# Residue replacements in a minibinder against a Mycolicibacterium DUF5642 protein

The target is a DUF5642 domain-containing protein from Mycolicibacterium.

Target sequence: MDATEQSLRRPEALTRGATVIPANCANPAERDSDASPPAGAVLDSLAATTQDRLLEVTALVSPEPIPVRDSPPHCDAVVFYRAGVIQGFTGPVELPPLPDGVVVKSSQAVRVRYTITDGTGPSTETVRYVYRALLDDLHSVTVTFTGRLNPGPRDDIDPTPANDLFTRALATLRTP

Starting minibinder sequence: HSLHIPGLDLAELDEAINRMNADDWKMIEFYRDGDNAVVEFKRPAPDNPGRIERTEVYLPLPQ

A model of the two together, with the target as the first chain:
Amino acid sequence: MDATEQSLRRPEALTRGATVIPANCANPAERDSDASPPAGAVLDSLAATTQDRLLEVTALVSPEPIPVRDSPPHCDAVVFYRAGVIQGFTGPVELPPLPDGVVVKSSQAVRVRYTITDGTGPSTETVRYVYRALLDDLHSVTVTFTGRLNPGPRDDIDPTPANDLFTRALATLRTP
Amino acid sequence: HSLHIPGLDLAELDEAINRMNADDWKMIEFYRDGDNAVVEFKRPAPDNPGRIERTEVYLPLPQ
């Protein structure tokens, strides 16, 4: 499995139609406004890629207020499973501190660990950090950092690149 | 640890997670360990909310 290619295919979209556990929770593709941007939204993205890592920042400008949705109780962390396509786990993580003078309407950080199934040999686990800030009703910034896990005892990647990019992106946007 | 878990009973997993959620546990990890699927949980200890309790639920897999 080519982790760079998989990250560019937006793995959240692969979870459409997945079984989500707990069963009353929305799947990851439906919970994330950047995975399903509002109609008419304009996105501007920059990415840096190596063979096994992808770091991306996306600015979104929406013609309509971007919804802020709270998770139902007990839906912060979910297991998702779509037979023959993808299986994984997503849950909240701590967001890095906001830069001095930056105020946001809301913010969220999640970590996703998943396997994309294509019927070939041993699978490689992938981890993706998604940091999102809603600057105001119409503007958001999302940083994603995706990496392939090498065989071994580690079930994670170091989120420092995501932390640094998120902090720099927010500092660059300056107080309105 | 692997997320490839053939034979996992998803209804049994859902029931187990719902029971733990009802007792204020929050799921933090999910993986295969040998013959079991493992779900890890944490919560503030009921008698001392500053202390974090951790526990695991094991769901046997067909072999």

All structures and changes in binding described here are computed predictions, with none measured in the lab.

1. With the starting design as the reference, what do the binder replacements L3R+M27F do? Predicted affinity decreases sharply. In the reference, loop residue L3 lies against the target's R113, Y114 and E125, while M27, on the first strand, rests on the target's A77, V78, V79 and F89. The variant cannot be placed reliably on the target. A charge at position 3 or a rigid ring at 27 may fit poorly, but their effects cannot be separated.

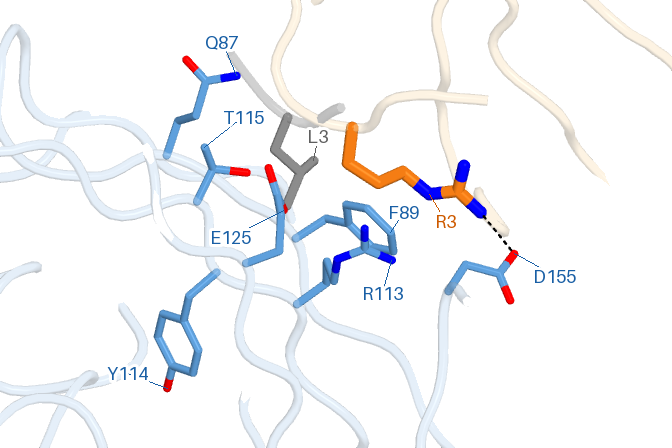
L3R is shown near target residues Q87, R113, Y114 and E125, with the old side chain gray, the new one orange and the target's residues blue. In every panel, a dashed line is a polar contact in that particular model; the text goes by what most predictions agree on, which may be fewer bonds.

2. How does L10R, in the binder's first helix, compare? Predicted affinity is about the same, so the reference stays. Leucine touches the target's T19, I21 and Y81, and arginine still reaches I21 and Y81. Its long hydrocarbon stem probably stands in for leucine.

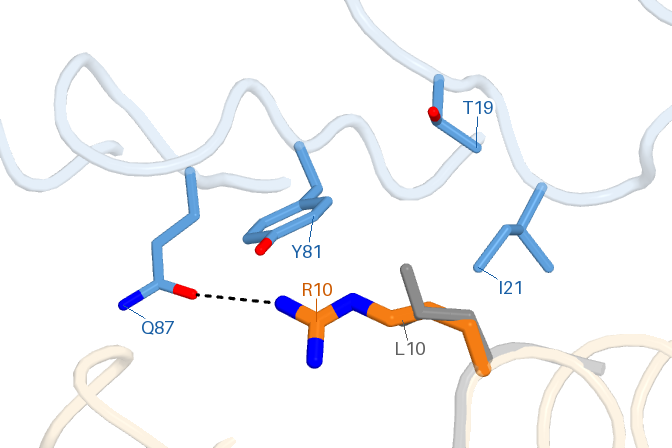
L10R is shown with target residues T19, I21, Y81 and Q87.

3. What happens with L13F, a turn further along that helix? This variant is predicted to bind far worse. Phenylalanine meets the target's I21 and V79 just as leucine does, but the binder's H1 loses its hydrogen bonds to target R113 and D155. The larger ring may alter how the binder sits, although the local contacts alone do not explain so large a drop.

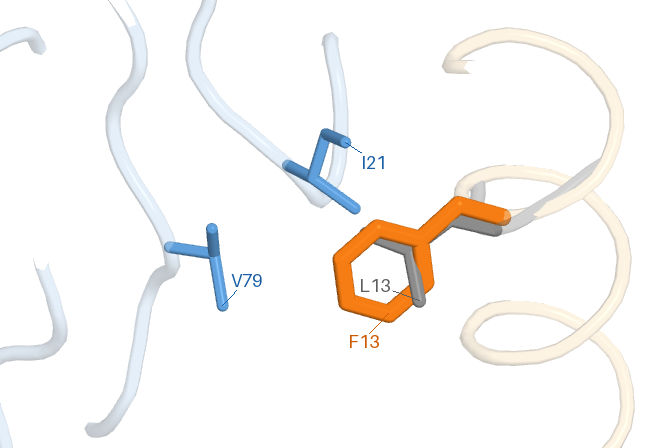
L13F is shown beside target residues I21 and V79.

4. What is the effect of I17N+M27I, in the first helix and first strand? The pair is predicted to diminish binding. Position 17 moves from the target's P22 to I21, and I27 retains only V79 from methionine's target patch. The binder shifts, and its H1 loses its hydrogen bonds. Short, branched isoleucine may lack the necessary reach, though the polar asparagine could also contribute.

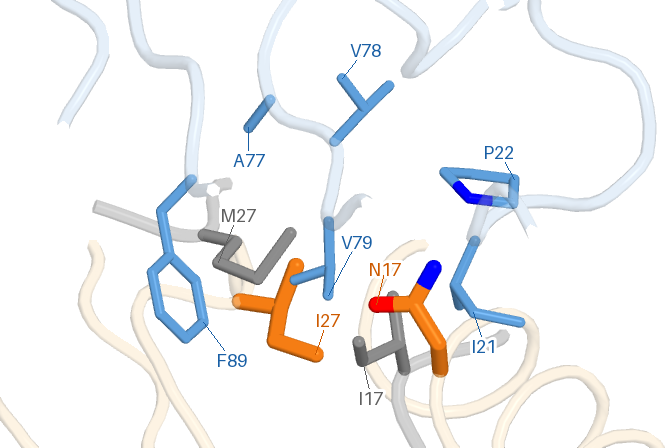
I17N+M27I is shown with target residues I21, P22, A77, V78, V79 and F89.

5. How does the first strand respond to M27Q+Y31R? The variant is expected to be a much weaker binder, and its position on the target is uncertain. Y31 only grazes the target's R113 in the reference, whereas M27 covers a hydrophobic patch. A polar amide may suit that patch badly, and R31 may be repelled by target R113, but neither replacement is tested alone.

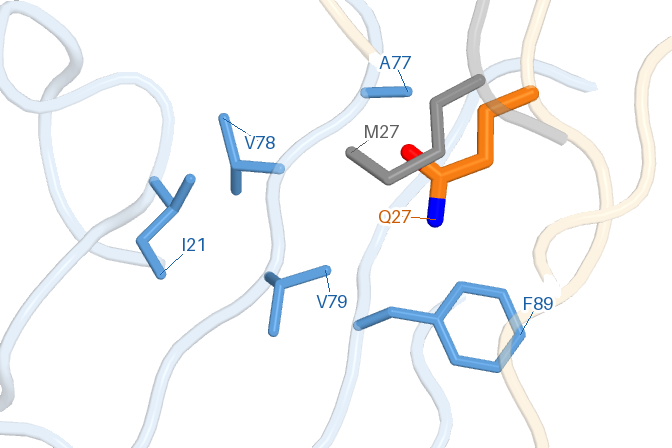
M27Q is shown with target residues I21, A77, V78, V79 and F89.

6. What follows from H4N+L10Y, in the N-terminal loop and first helix? Predicted affinity increases, and this variant becomes the reference. H4 only brushes the target's Q87, while N4 rests against target T117. Y10 keeps the contacts with target I21 and Y81, and the binder's L3 gains packing against Q87. An aromatic ring plausibly suits the surface around Y81, but the gain belongs to the pair.

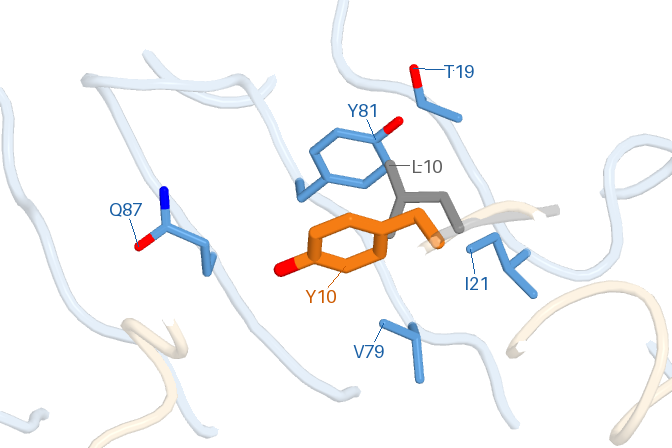
L10Y is shown with target residues T19, I21, V79, Y81 and Q87.

7. What does L3N do on its own? It is predicted to diminish binding. Leucine nestles against the target's Q87, G88, R113 and Y114. Asparagine gives up that packing while forming hydrogen bonds to the backbone and side chain of R113, and the binder's H1 loses its own bond to R113. The new polar contacts apparently do not repay the lost packing and the cost of stripping water from an amide.

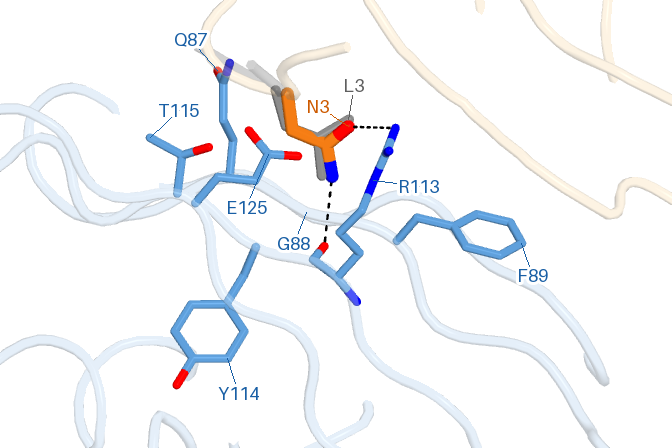
L3N is shown among target residues Q87, G88, R113, Y114 and E125.

8. And if the loop carries H1M+L3N? This variant is also predicted to bind worse than the reference. There, H1 hydrogen bonds to the target's R113 and D155, with L3 tucked in nearby. Neither M1 nor N3 holds a lasting contact, which suggests that the pair releases the binder's N-terminus from the target.

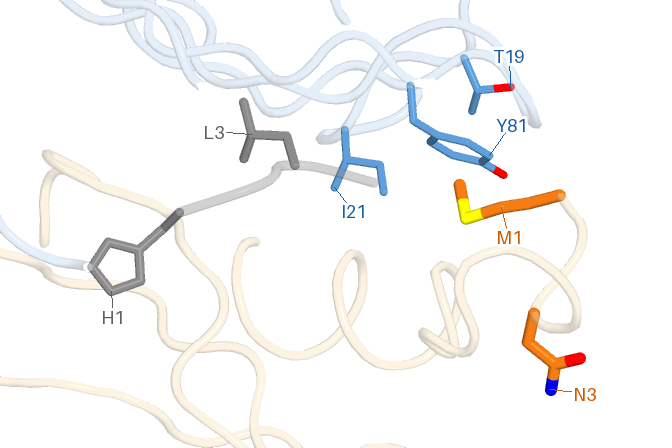
H1M+L3N is shown with the old binder laid onto the new pose, near target residues T19, I21 and Y81.

9. Where does S2N+Y10M lead? Predicted affinity decreases. Position 2 is only lightly engaged before and after, and M10 still touches the target's I21 and Y81. Elsewhere, the binder's H1 loses its backbone hydrogen bond to target R113, and N4 leaves target T117. Flexible methionine may support this arrangement less well than tyrosine, or N2 may disturb the loop.

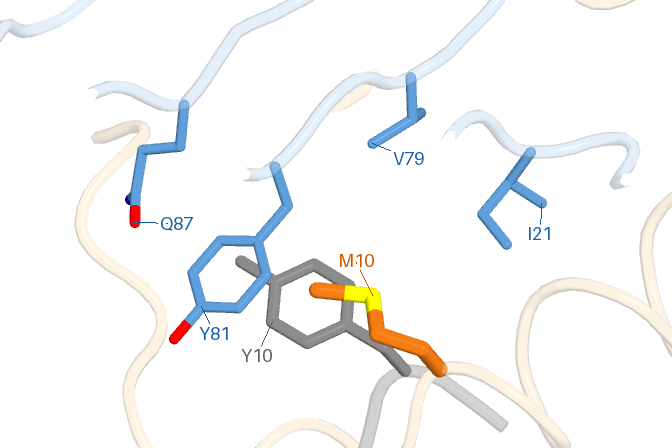
Y10M is shown with target residues I21, V79, Y81 and Q87.

10. How does D14P+K26M, in the first helix and first strand, fare? The variant is expected to be a weaker binder. P14 keeps aspartate's contact with the target's I21, but M26 loses lysine's salt bridge to target D76 and finds no stable partner. Proline lacks a backbone NH and tends to distort helices, so either replacement could be responsible.

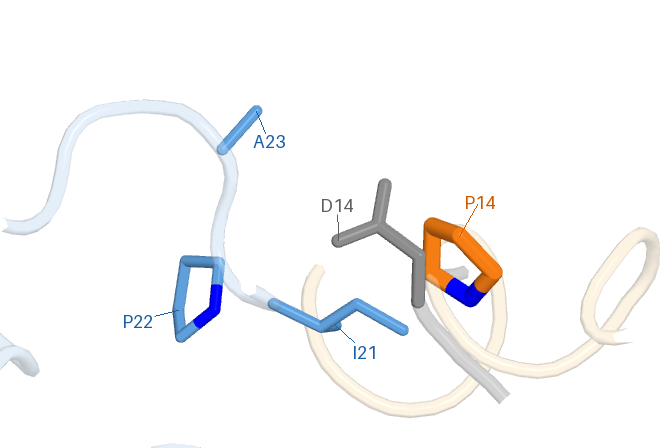
D14P is shown beside target residues I21, P22 and A23.

11. What comes of Y10L+N21A, both in the first helix? Predicted affinity decreases steeply. L10 touches the target's I21 but loses Y81, and A21 scarcely reaches the target's H74, against which asparagine rests. The helix may be loosened at both ends. Leucine at 10 is tolerated in the starting design, which hints that N21 matters without isolating its role.

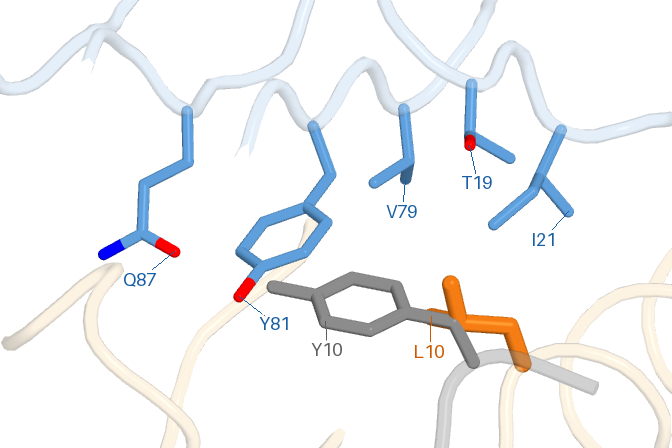
Y10L is shown with target residues T19, I21, V79, Y81 and Q87.

12. What do the strand replacements M27L+V39L do? The variant is predicted to bind worse. L27 only skims the target's A77 and V79, giving up V78 and F89, and the binder's F30 also loses F89. Position 39, on the second strand, has no lasting target contact in either form. Methionine's reach again seems useful, although L39 could act through the binder's fold.

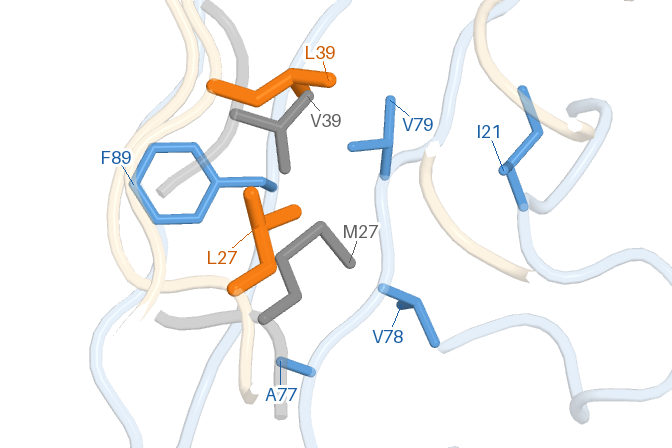
M27L+V39L is shown with target residues I21, A77, V78, V79 and F89.

13. How does Y10L+E29I compare with the reference? It is expected to be a far weaker binder. L10 lies against the target's T19, I21 and Y81, as it does in the starting design. On the first strand, I29 exchanges glutamate's salt bridges to target R111 and R113 for packing against target R154. Losing that charge pairing is a likely cause, even though the binder's E40 now pairs with R154, but Y10L may share the blame.

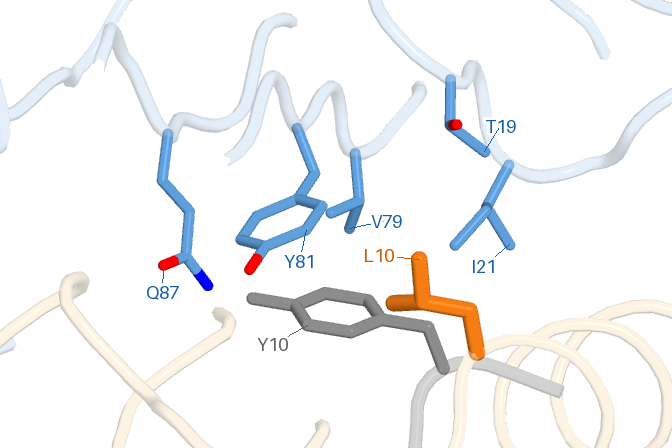
Y10L is shown near target residues T19, I21, V79, Y81 and Q87.

14. What if D14E lengthens an acidic side chain in the first helix? This replacement is predicted to boost binding, and the variant becomes the reference. Either residue touches the target's I21, so the local contact does not explain the gain. The binder's loop adjusts: L3 gains a backbone hydrogen bond to target Q87 and packing on T115, and N4 meets target S123, while H1 loosens its hold on target D155. The longer side chain may let the binder settle differently.

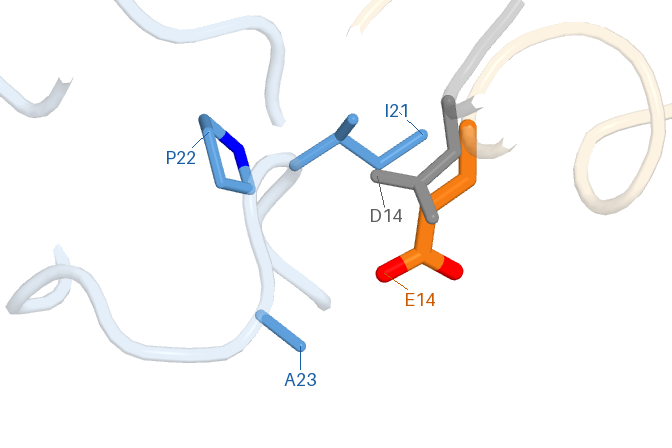
D14E is shown beside target residues I21, P22 and A23.

15. What results from the loop replacements L3Y+L8P? Predicted affinity is essentially unchanged, and the reference is kept. Y3 leaves leucine's site at target G88, R113, Y114 and T115 and only brushes T117, G119 and T120. P8 has no lasting contact where leucine grazes target Q87. The binder shifts, bringing its I5 against the target's I86, Q87 and T115, which may make up for the losses.

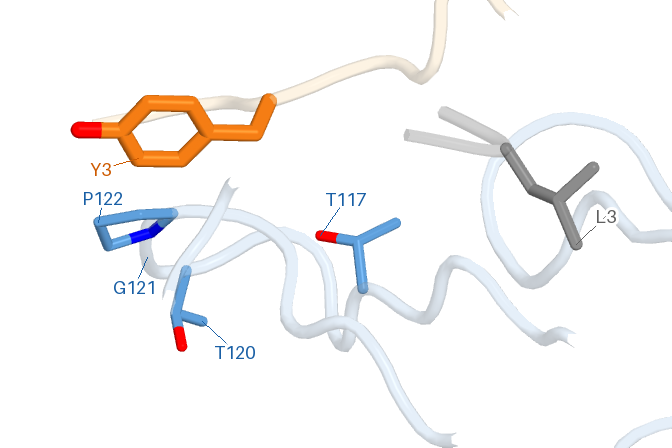
L3Y is shown with the old binder laid onto the new pose, near target residues T117, T120, G121 and P122.

16. How does N18L, in the first helix, affect binding? Predicted affinity decreases. Leucine sits against the target's P22, which asparagine hardly reaches. Other contacts are both gained and lost, with the binder's I17 leaving target I21 and L3 leaving target G88. The contacts give no clear cause, but an added hydrophobic contact evidently need not help the whole interface.

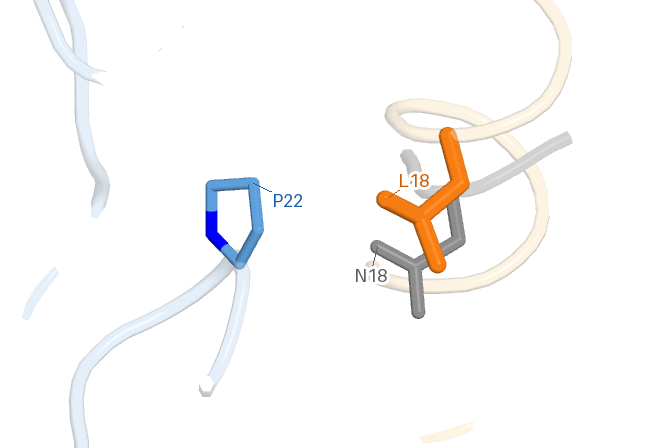
N18L is shown beside target residue P22.

17. What about L3F+N4L in the N-terminal loop? The pair is predicted to diminish binding. F3 lies against the target's R113 and E125 but lacks leucine's backbone hydrogen bonds to Q87 and E125, and position 4 moves from target S123 to T115. The binder's H1 and S2 lose hydrogen bonds too. The new side chains may pull the loop's backbone away from its partners.

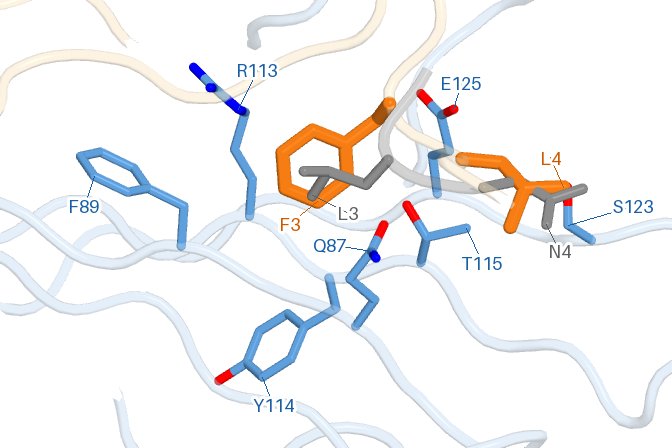
L3F+N4L is shown with target residues Q87, R113, T115, S123 and E125.

18. What does I5M+K26E, in the loop and first strand, bring? The variant is predicted to bind better and becomes the reference. Position 5 only grazes the target's Q87 either way. E26 gives up lysine's salt bridge to target D76 and instead rests against target H74 with a hydrogen bond, while the binder's N21 gains a backbone hydrogen bond to H74. Engaging this histidine is a plausible source of the gain, though M5 may contribute.

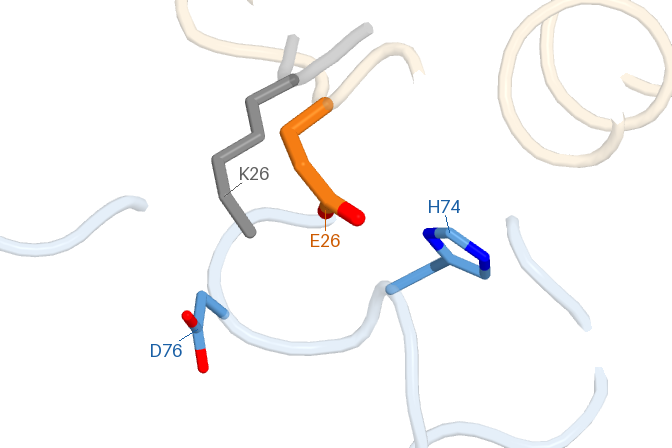
K26E is shown with target residues H74 and D76.

The best design overall carries H4N+I5M+L10Y+D14E+K26E. It is predicted to bind far better than the starting design, and its interface is modelled with confidence.

Final sequence: HSLNMPGLDYAELEEAINRMNADDWEMIEFYRDGDNAVVEFKRPAPDNPGRIERTEVYLPLPQ

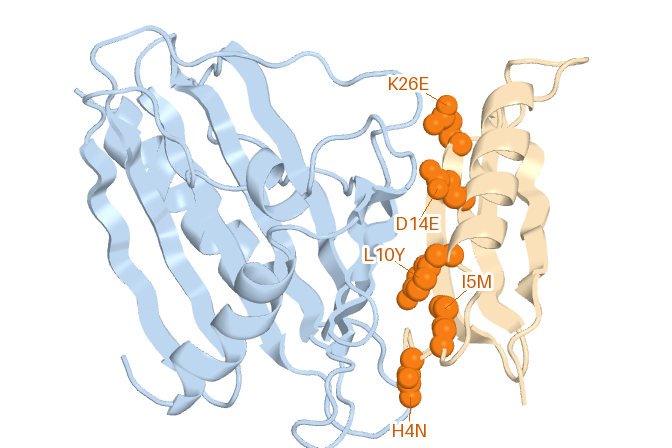
The whole final complex is shown with the target pale blue, the binder pale orange and the side chains that differ from the start as orange spheres.

For this target, the predictions favor a binder whose first strand combines hydrophobic reach with negative charge. Flexible M27 covers the target's V78, V79 and F89, aromatic F30 lies alongside and hydrogen bonds through its backbone to target R113, and acidic E29 pairs with target R111 and R113. In the N-terminal loop they favor leucine at 3, which fits against target G88 and R113 to T115 while its backbone bonds to Q87 and E125.

Along the first helix, the favored side chains are tyrosine at 10, facing the target's Y81 and Q87, and aliphatic L13 and I17 together with glutamate at 14 around the target's I21. The binder's polar N21 and E26 engage target H74. Of the replacements carried forward, only D14E is tested alone, so the preferences at 4, 5, 10 and 26 are less certain.

The predictions argue against asparagine at binder position 3, phenylalanine at 13 and leucine at 18. Paired replacements also suggest avoiding proline at 14, alanine at 21, loss of the charge at 29, and branched, aromatic or polar substitutes for M27.